Designing a minibinder for a PRD domain-containing protein

The surface covered by the binder is mostly helical, with a few loops, and mixes hydrophobic patches with polar and charged side chains. It belongs to a PRD domain-containing protein from Eubacteriales, and the 93-residue binder lays two helices across it.

Target sequence: MDRMAEVKERLKIMEDAGMISCGVSEFCMMAAGLILAEHPGADSDKLNMLITHLALAGERMEKGDTGEMQISQEVLDTVKEERVYPQACGISRKILECTTLKFTQAETDFLTVHLCNILM

Starting binder sequence: SEEELEEAQEELIERFNKAIKDLRKEAKEEYGPDIDAIADAIENEDLSDDERKALEKMLKEMAMLVEFLVRFFRDRLQVRLEELREEFAEEES

Co-folded model of the target and the binder:
Amino acid sequence: MDRMAEVKERLKIMEDAGMISCGVSEFCMMAAGLILAEHPGADSDKLNMLITHLALAGERMEKGDTGEMQISQEVLDTVKEERVYPQACGISRKILECTTLKFTQAETDFLTVHLCNILM
Amino acid sequence: SEEELEEAQEELIERFNKAIKDLRKEAKEEYGPDIDAIADAIENEDLSDDERKALEKMLKEMAMLVEFLVRFFRDRLQVRLEELREEFAEEES
């Protein structure tokens, strides 16, 4: 089963279980596509974990259930030193441009941290 | 000098340990709702056996996610420590 087919099956299960809307499912399909276009060798387990989280975070944003979570400067400073950080930021921005959902800064930062791990 | 290397390594270890402590706490808060949502969905009586099995796998994956990111940071620390050794060795040559 190819990488996009595995993601699609995962998202369909979540959608059928009532966990996410079809709009969130489509957003996550686009996100997976963008990640694989930029890094075709991305680890499947890393991608699956990111997509599962992104789907559930998207559902929370759609329902307006935003937390007060913040990511510390120490965590951010650590990943900012990596050569892949600008690329991870670029992918993160492209992903979030695929939706009108308002992701918090904390959600955006964690997505970028996860992308740094995938790109390395 | 060897003293300069040890001081640089100790400072780097302190920075990463602080970041790892913060990351673990913050990642637990970030992904905790995901774990709860999957666990709740698994208790739904309307799921097929295949759907429940897939959700149980997702739950295990998400339960491991925090430590997965912590390991990422620990691996980066080891690489950075080796880079410091190489930098100081080049200065001594």

All structures here are computed, and every change in binding is a model's prediction about the interface, not a measurement. Each candidate is made from the working design, the best so far, and compared with it. Edited residues always belong to the binder, and the partners they touch belong to the target.

What happens with p.Glu26Thr + p.Asp34Arg + p.Met58Asp + p.Arg80Lys? On the first helix, Glu26 hydrogen-bonds to target Ser72 and Asp34 pairs with Arg60. On the second, Met58 rests against Ile13 and Met14, and Arg80 pairs with Glu81. The modelled interface deteriorates sharply, and the starting design stays. No reliable placement emerges, so new contacts are unknown. Arginine facing Arg60 and a charge on a hydrophobic patch are both plausible causes.

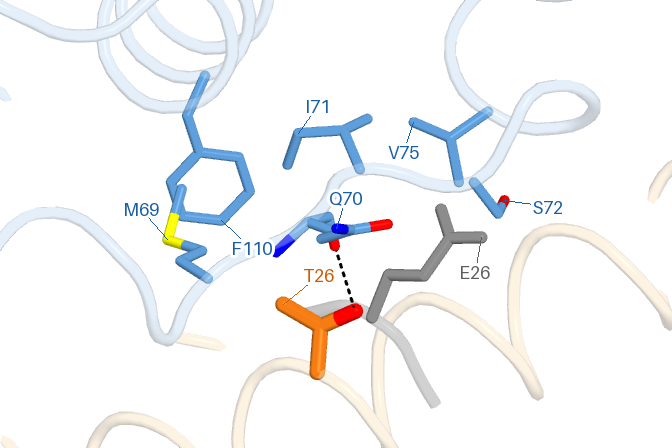
The p.Glu26Thr site near target Met69, Ile71 and Ser72, with the old side chain gray, the new one orange and target residues blue. Here and below, any dashes link polar atoms that lie close in one sampled model; the description keeps to bonds found in a majority of the models.

How does p.Glu30Asp + p.Asp34Pro + p.Ile38Thr + p.Arg76Glu fare? Glu30 and Asp34 hydrogen-bond to target His53, Ile38 touches Met19 and Leu56, and Arg76 pairs with Glu82. The modelled interaction gets much weaker, and the edits are dropped. Again the binder cannot be placed with confidence. Proline may disturb the first helix, while Glu76 would face another acid.

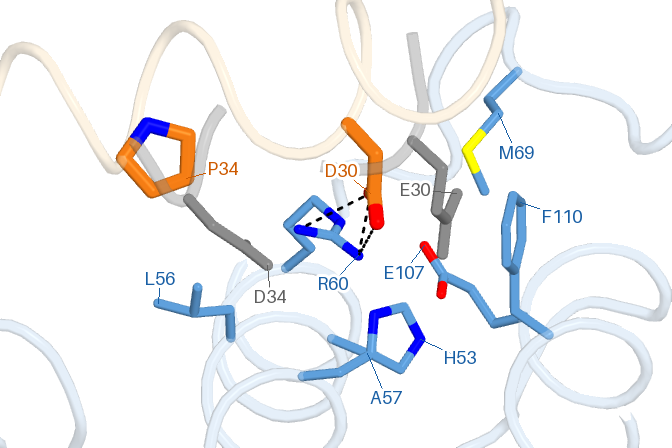
The p.Glu30Asp and p.Asp34Pro sites near target His53, Arg60 and Phe110.

What does p.Phe72Thr do to the second helix, where the aromatic ring lies against target Cys116, Asn117 and Met120? The modelled interface is essentially unchanged, and phenylalanine stays. Thr72 hydrogen-bonds to Asn117 and binder Leu69 moves against that same residue, perhaps offsetting the lost packing.

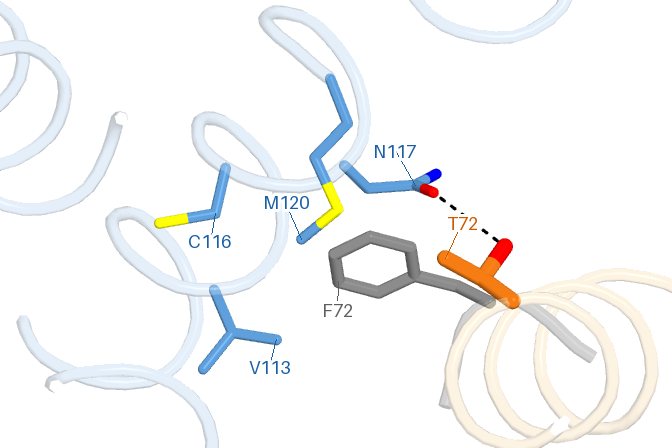
The p.Phe72Thr edit beside target Cys116, Asn117 and Met120.

What about p.Glu30His, where the glutamate hydrogen-bonds to target His53, touches Phe110 and sits near the acidic Glu107? The modelled interface improves, and this becomes the working design. His30 keeps those contacts with His53 and Phe110 and hydrogen-bonds to Glu107, while binder Tyr31 gains contact with Phe110. The likely benefit is that a repelling charge gives way to a polar ring suited to both acidic and aromatic neighbours.

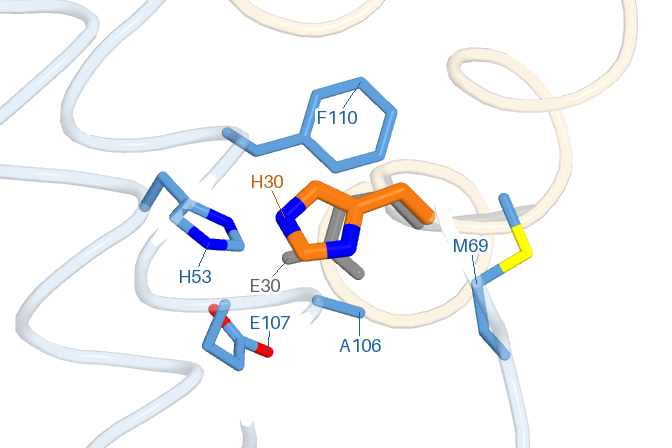
The p.Glu30His edit among target His53, Glu107 and Phe110.

Where does p.Arg15Gln + p.Glu26Asp + p.Glu51Val + p.Phe68Met lead? Arg15 pairs with target Glu81, Glu26 bonds to Ser72, Glu51 sits near Asp16, and Phe68 touches Lys46 and Met49. The modelled interaction gets stronger, and all four edits join His30 in the working design. Gln15 hydrogen-bonds to Thr78 and Glu81. Asp26 retains the bonds to Ser72's backbone and side chain and touches Phe110, Val51 meets Ala17, and Met68 also reaches His114. Removing the repulsion near Asp16 may help, though no edit can be credited individually.

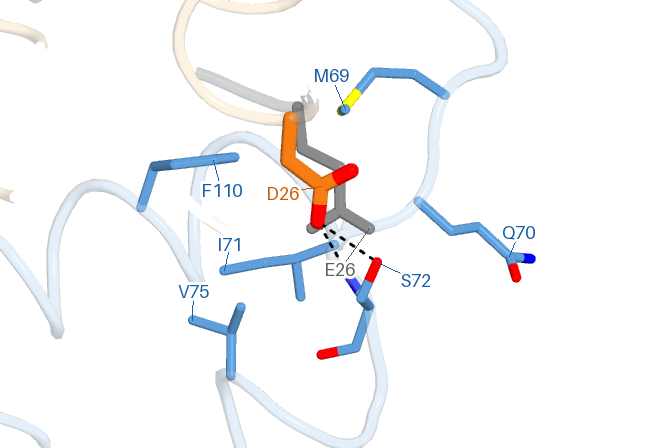
The p.Glu26Asp edit near target Met69, Ser72 and Phe110.

How does the second helix take p.Met58Thr + p.Met62Leu + p.Leu65Met + p.Arg76Ile? Met58 touches target Met14 and Thr52, Met62 covers Met49, Thr52 and His53, Leu65 meets Met49 and His114, and Arg76 pairs with Glu82. The modelled interface deteriorates, so the working design stands. Thr58 shifts to Met19 and Leu62 to Leu56, while Met65 spreads onto Thr52 and His53. Ile76 still packs but cannot form a salt bridge. The branched replacements may fit less well than flexible methionine.

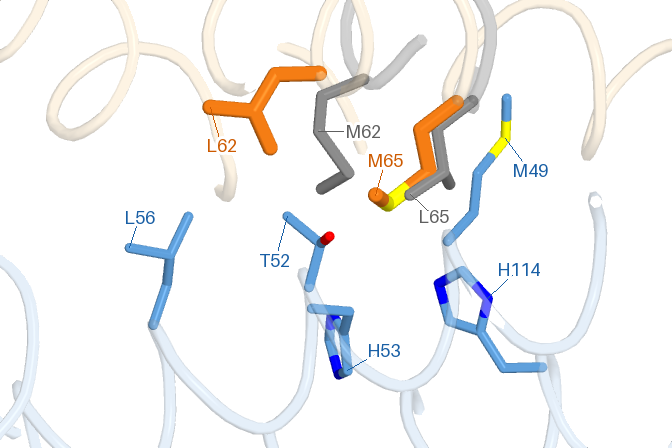
The p.Leu65Met and p.Met62Leu edits near target Met49, Thr52, His53 and Leu56.

What follows from p.Leu23Val + p.Asp26Ser + p.Val51Leu + p.Leu55Ile? Leu23 touches target Val75, Asp26 bonds to Ser72, Val51 meets Ala17, and Leu55 lies on Ile13 and Met19. A much weaker modelled interaction rules this candidate out. Val23 keeps its partner, Leu51 adds Ile13 and Asp16, and Ile55 moves to Ala17. Ser26 only grazes the target, making the lost bonds to Ser72 a likely contributor.

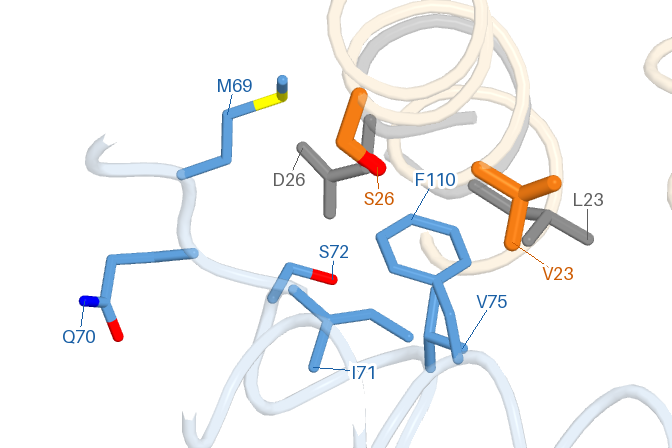
The p.Asp26Ser and p.Leu23Val edits near target Ser72, Val75 and Phe110.

What does p.Glu29Pro change, given that this first-helix glutamate leans on target Met69? The modelled interface holds steady, and the edit is not kept. Pro29 still touches Met69, suggesting that the charge matters little. Binder His30 loses its hydrogen bond to Glu107, so that bond alone may not explain histidine's advantage.

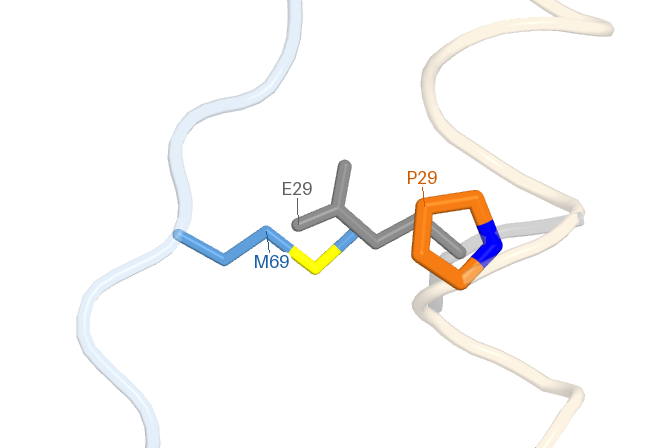
The p.Glu29Pro edit beside target Met69.

What comes of p.Asp22Glu + p.Pro33Arg + p.Asp34His + p.Glu61Gln? Asp22 touches target Ser72, Pro33 rests on Arg60, and Asp34 and Glu61 form salt bridges with Arg60 and Arg10, respectively. The modelled interaction gets weaker, and nothing carries forward. Glu22 bonds to Ser72 but approaches the acidic Glu74, and Arg33 turns to Met69. His34 bonds to His53 and Gln61 to Arg10, yet both salt bridges are gone, which may account for the decline.

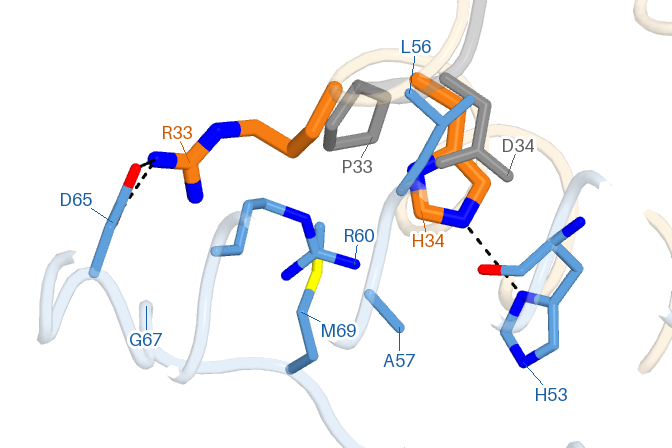
The p.Asp34His and p.Pro33Arg edits near target His53, Arg60 and Met69.

How about p.Leu69Phe, where the second-helix leucine merely brushes target Val113, His114 and Asn117? There is no appreciable change in the modelled interface, and leucine remains. Phe69 settles against Val113 and His114, but binder Leu65 loses His114, so one contact seems to replace another.

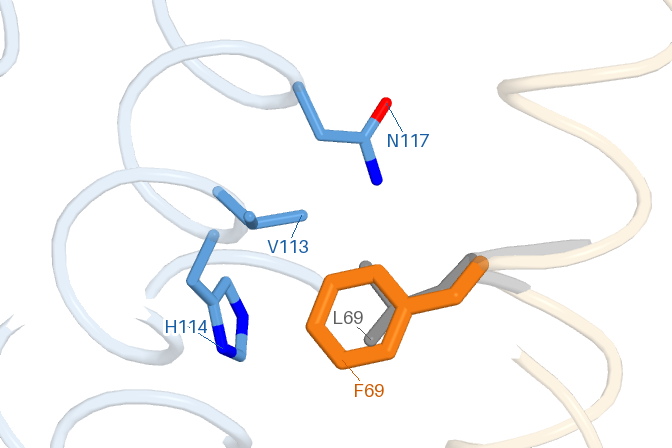
The p.Leu69Phe edit beside target Val113, His114 and Asn117.

What is the effect of p.Asp22Ala + p.His30Glu + p.Val51Glu + p.Met62Pro? Asp22 touches target Ser72, His30 bonds to His53 and Glu107, Val51 meets Ala17, and Met62 covers Met49, Thr52 and His53. The modelled interface deteriorates, and the edits are discarded. Ala22 hardly reaches the target, and Pro62 makes no lasting contact. The restored glutamates again lie near Glu107 and Asp16, so repulsion probably adds to the lost packing.

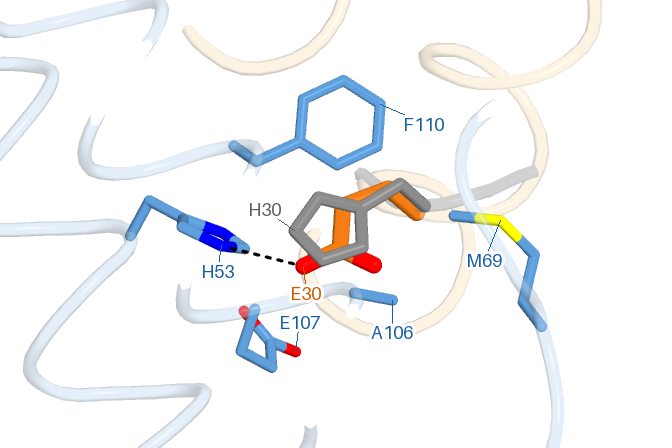
The p.His30Glu edit among target His53, Glu107 and Phe110.

How does p.Asp26Tyr + p.His30Ile + p.Glu61Tyr + p.Met62Gly turn out? Asp26 bonds to target Ser72, His30 to His53 and Glu107, and Glu61 pairs with Arg10, while Met62 packs around Thr52. The modelled interaction gets far weaker, leaving the working design in place. Tyr26 spreads over Met69, Gln70, Ile71 and Phe110 and bonds to the backbone of Ala106, but leaves Ser72. Tyr61 meets Met49, while Ile30 and Gly62 contribute little contact. The new aromatic packing apparently cannot make up for these losses.

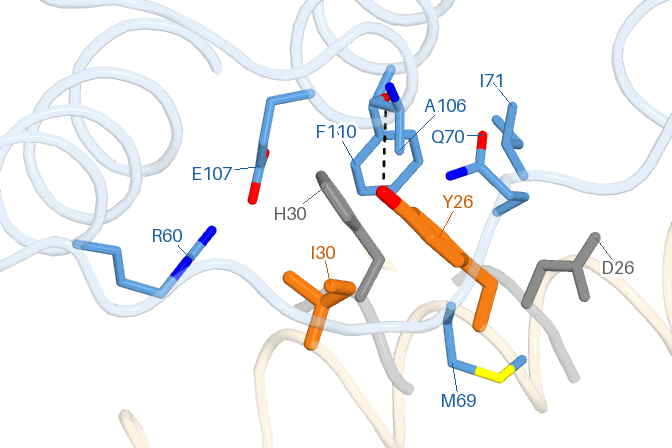
The p.Asp26Tyr and p.His30Ile edits near target Met69, Ala106, Glu107 and Phe110.

What does p.Ala19Ile do where a small first-helix side chain meets target Glu74 and Thr78? The modelled interface comes out about the same, so alanine is retained. Ile19 touches Val75 instead, and binder Gln15 loses its hydrogen bonds to Thr78 and Glu81. The added bulk seems to rearrange the contacts without a net gain.

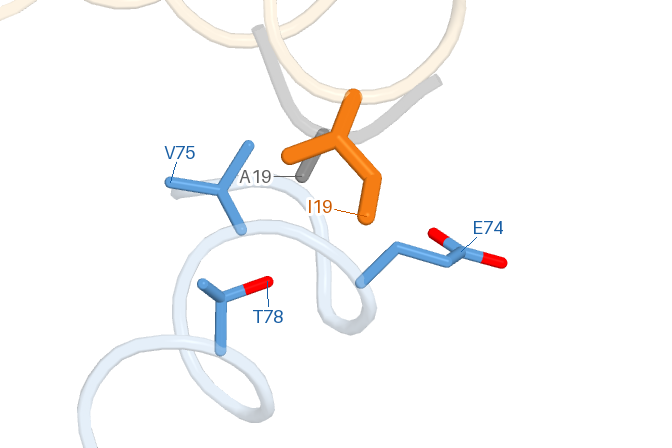
The p.Ala19Ile edit beside target Glu74, Val75 and Thr78.

And p.Arg80Gln, at the second-helix arginine that pairs with target Glu81? The modelled interaction is about as strong as before, and Arg80 stays. Gln80 only skims Glu82, and binder Gln15 also lets go of Glu81. These links at the edge of the interface appear dispensable, perhaps because water competes well for exposed charges.

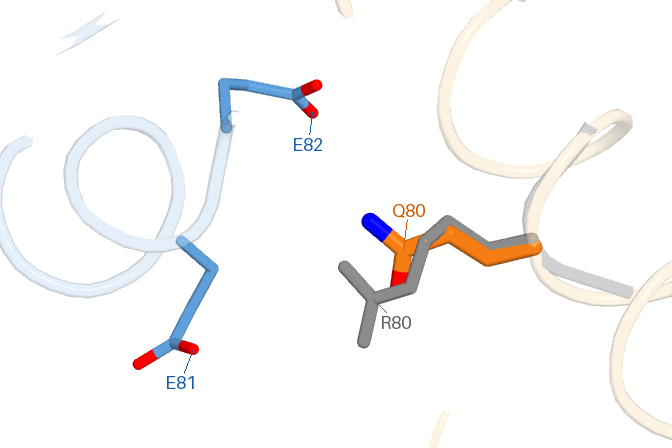
The p.Arg80Gln edit near target Glu81 and Glu82.

What results from p.Gln15Leu + p.Asp26Phe + p.Glu61Arg + p.Phe73Leu? Gln15 bonds to target Thr78 and Glu81, Asp26 bonds to Ser72, Glu61 pairs with Arg10, and Phe73 lies on Val75 and Thr78. The modelled interface deteriorates greatly, and the set is dropped. Leu15 packs along Glu74, Asp77 and Thr78, Arg61 pairs with Asp45, and Leu73 nearly loses contact. Like tyrosine, Phe26 packs broadly without bonding to Ser72, again hinting that this loop prefers an acidic partner.

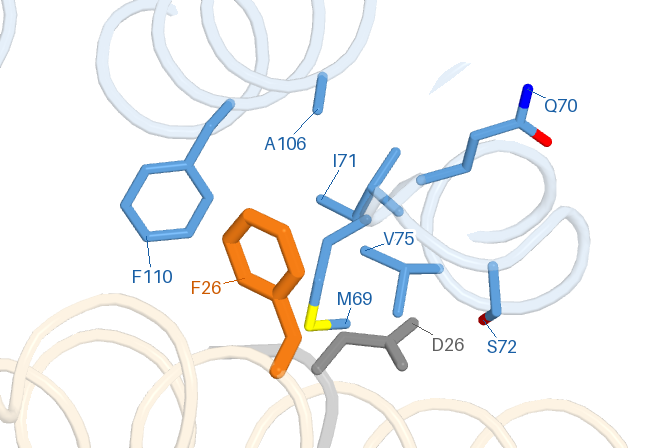
The p.Asp26Phe edit near target Met69, Ile71, Ser72 and Phe110.

How does p.Phe16Met + p.Glu29Gln + p.Asp34Glu + p.Val51Phe compare? Phe16 touches target Thr78, Glu29 touches Met69, Asp34 engages His53 and Arg60, and Val51 meets Ala17. Here the modelled interaction gets much weaker, and no edit is adopted. Met16, Gln29 and Glu34 all keep their partners, though Glu34 comes near Glu107, and Phe51 adds Ile13 and Asp16. Repulsion or extra bulk could contribute, but the contacts do not explain so large a drop.

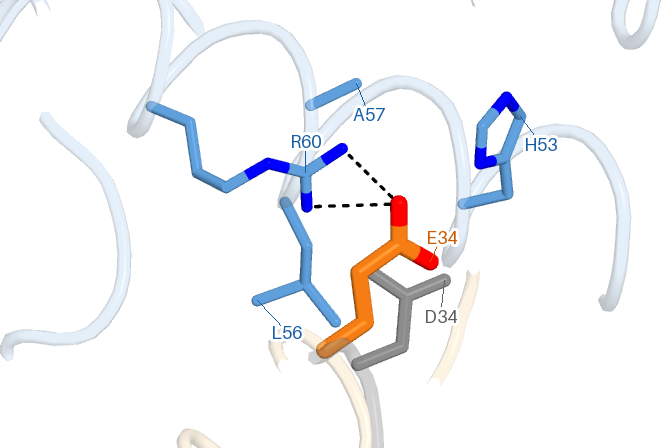
The p.Asp34Glu edit near target His53, Leu56 and Arg60.

What about p.Gln15His + p.Leu55Arg + p.Leu65Met + p.Arg80Gln? Gln15 bonds to target Thr78 and Glu81, Leu55 lies on Ile13 and Met19, Leu65 touches Met49 and His114, and Arg80 pairs with Glu81. The working design stays, because the modelled interface deteriorates. His15 bonds to Glu74 and Thr78, Met65 adds His53, and Arg55 bonds to the backbone of Ala17 but leaves Ile13. Since Gln80 alone made little difference, the charge on a hydrophobic patch is a likelier suspect, as is lost packing of binder Asp26 and Ala27 against Phe110.

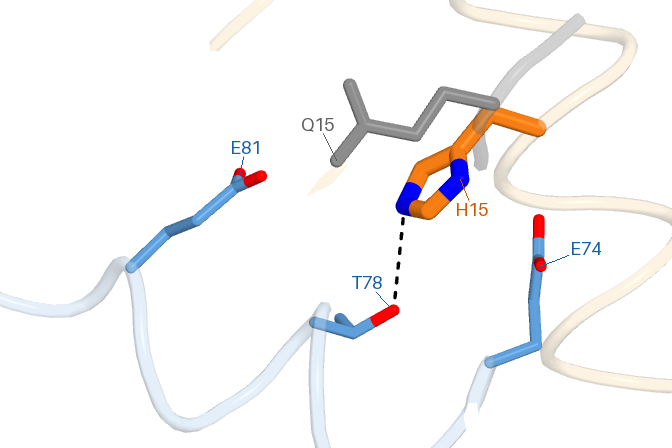
The p.Gln15His edit near target Glu74, Thr78 and Glu81.

What happens with p.Gly32Gln + p.Ile38Leu + p.Met64Gly + p.Leu65Ile? Gly32 has no regular partner, Ile38 touches target Met19 and Leu56, Met64 grazes Met49, and Leu65 meets Met49 and His114. The modelled interface stays roughly level, and the edits are not kept. Gln32 and Gly64 make no lasting contact, while Leu38 and Ile65 preserve the old partners, probably because their size and chemistry are so similar.

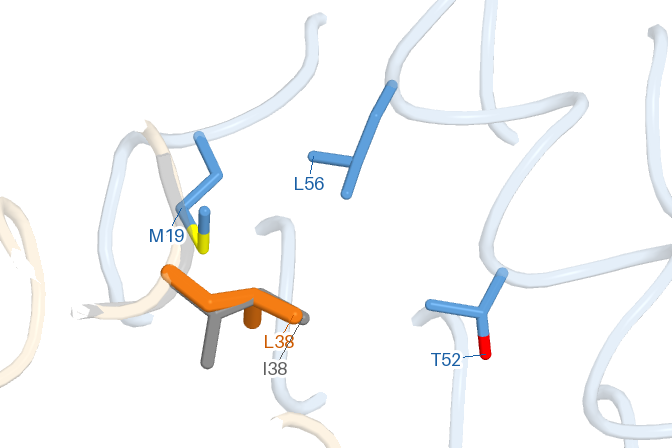
The p.Ile38Leu edit near target Met19, Thr52 and Leu56.

The best design overall is therefore the one carrying p.Arg15Gln + p.Glu26Asp + p.Glu30His + p.Glu51Val + p.Phe68Met. Its modelled interface improves on the start and is predicted with confidence.

Final binder sequence: SEEELEEAQEELIEQFNKAIKDLRKDAKEHYGPDIDAIADAIENEDLSDDVRKALEKMLKEMAMLVEMLVRFFRDRLQVRLEELREEFAEEES

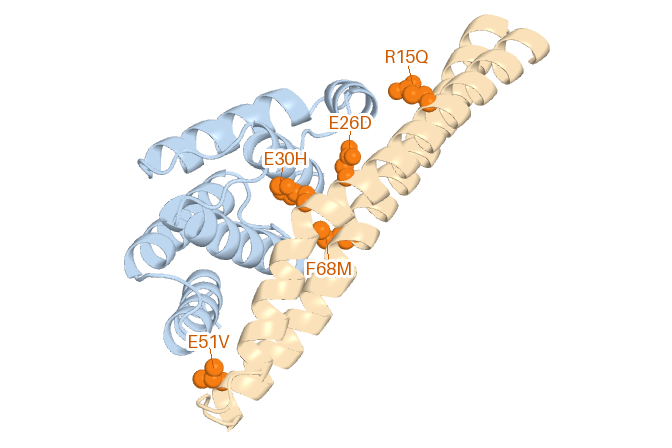
The whole final complex, with the target pale blue, the binder pale orange and side chains that differ from the start shown as orange spheres.

The predictions favor a binder whose first helix makes well-matched polar contacts. Histidine at position 30, among target His53, Glu107 and Phe110, is the only gain traced to a single edit. Evidence from combined edits points to an acid at 26 for Ser72, aspartate at 34 for His53 and Arg60, and glutamate at 61 for Arg10.

On the second helix, they favor a modest hydrophobic residue such as valine at 51, leucine at 55, methionine at 58 and 62, and leucine or isoleucine at 65, covering the target around Ile13, Ala17, Met49, Thr52 and His114. Binder positions 19, 29, 69, 72 and 80 each tolerate the single substitution tried. The predictions argue against acids near target Asp16 or Glu107, charges on the Ile13 patch, proline or glycine at binder position 62, and trading the hydrogen bonds at 26 for aromatic bulk.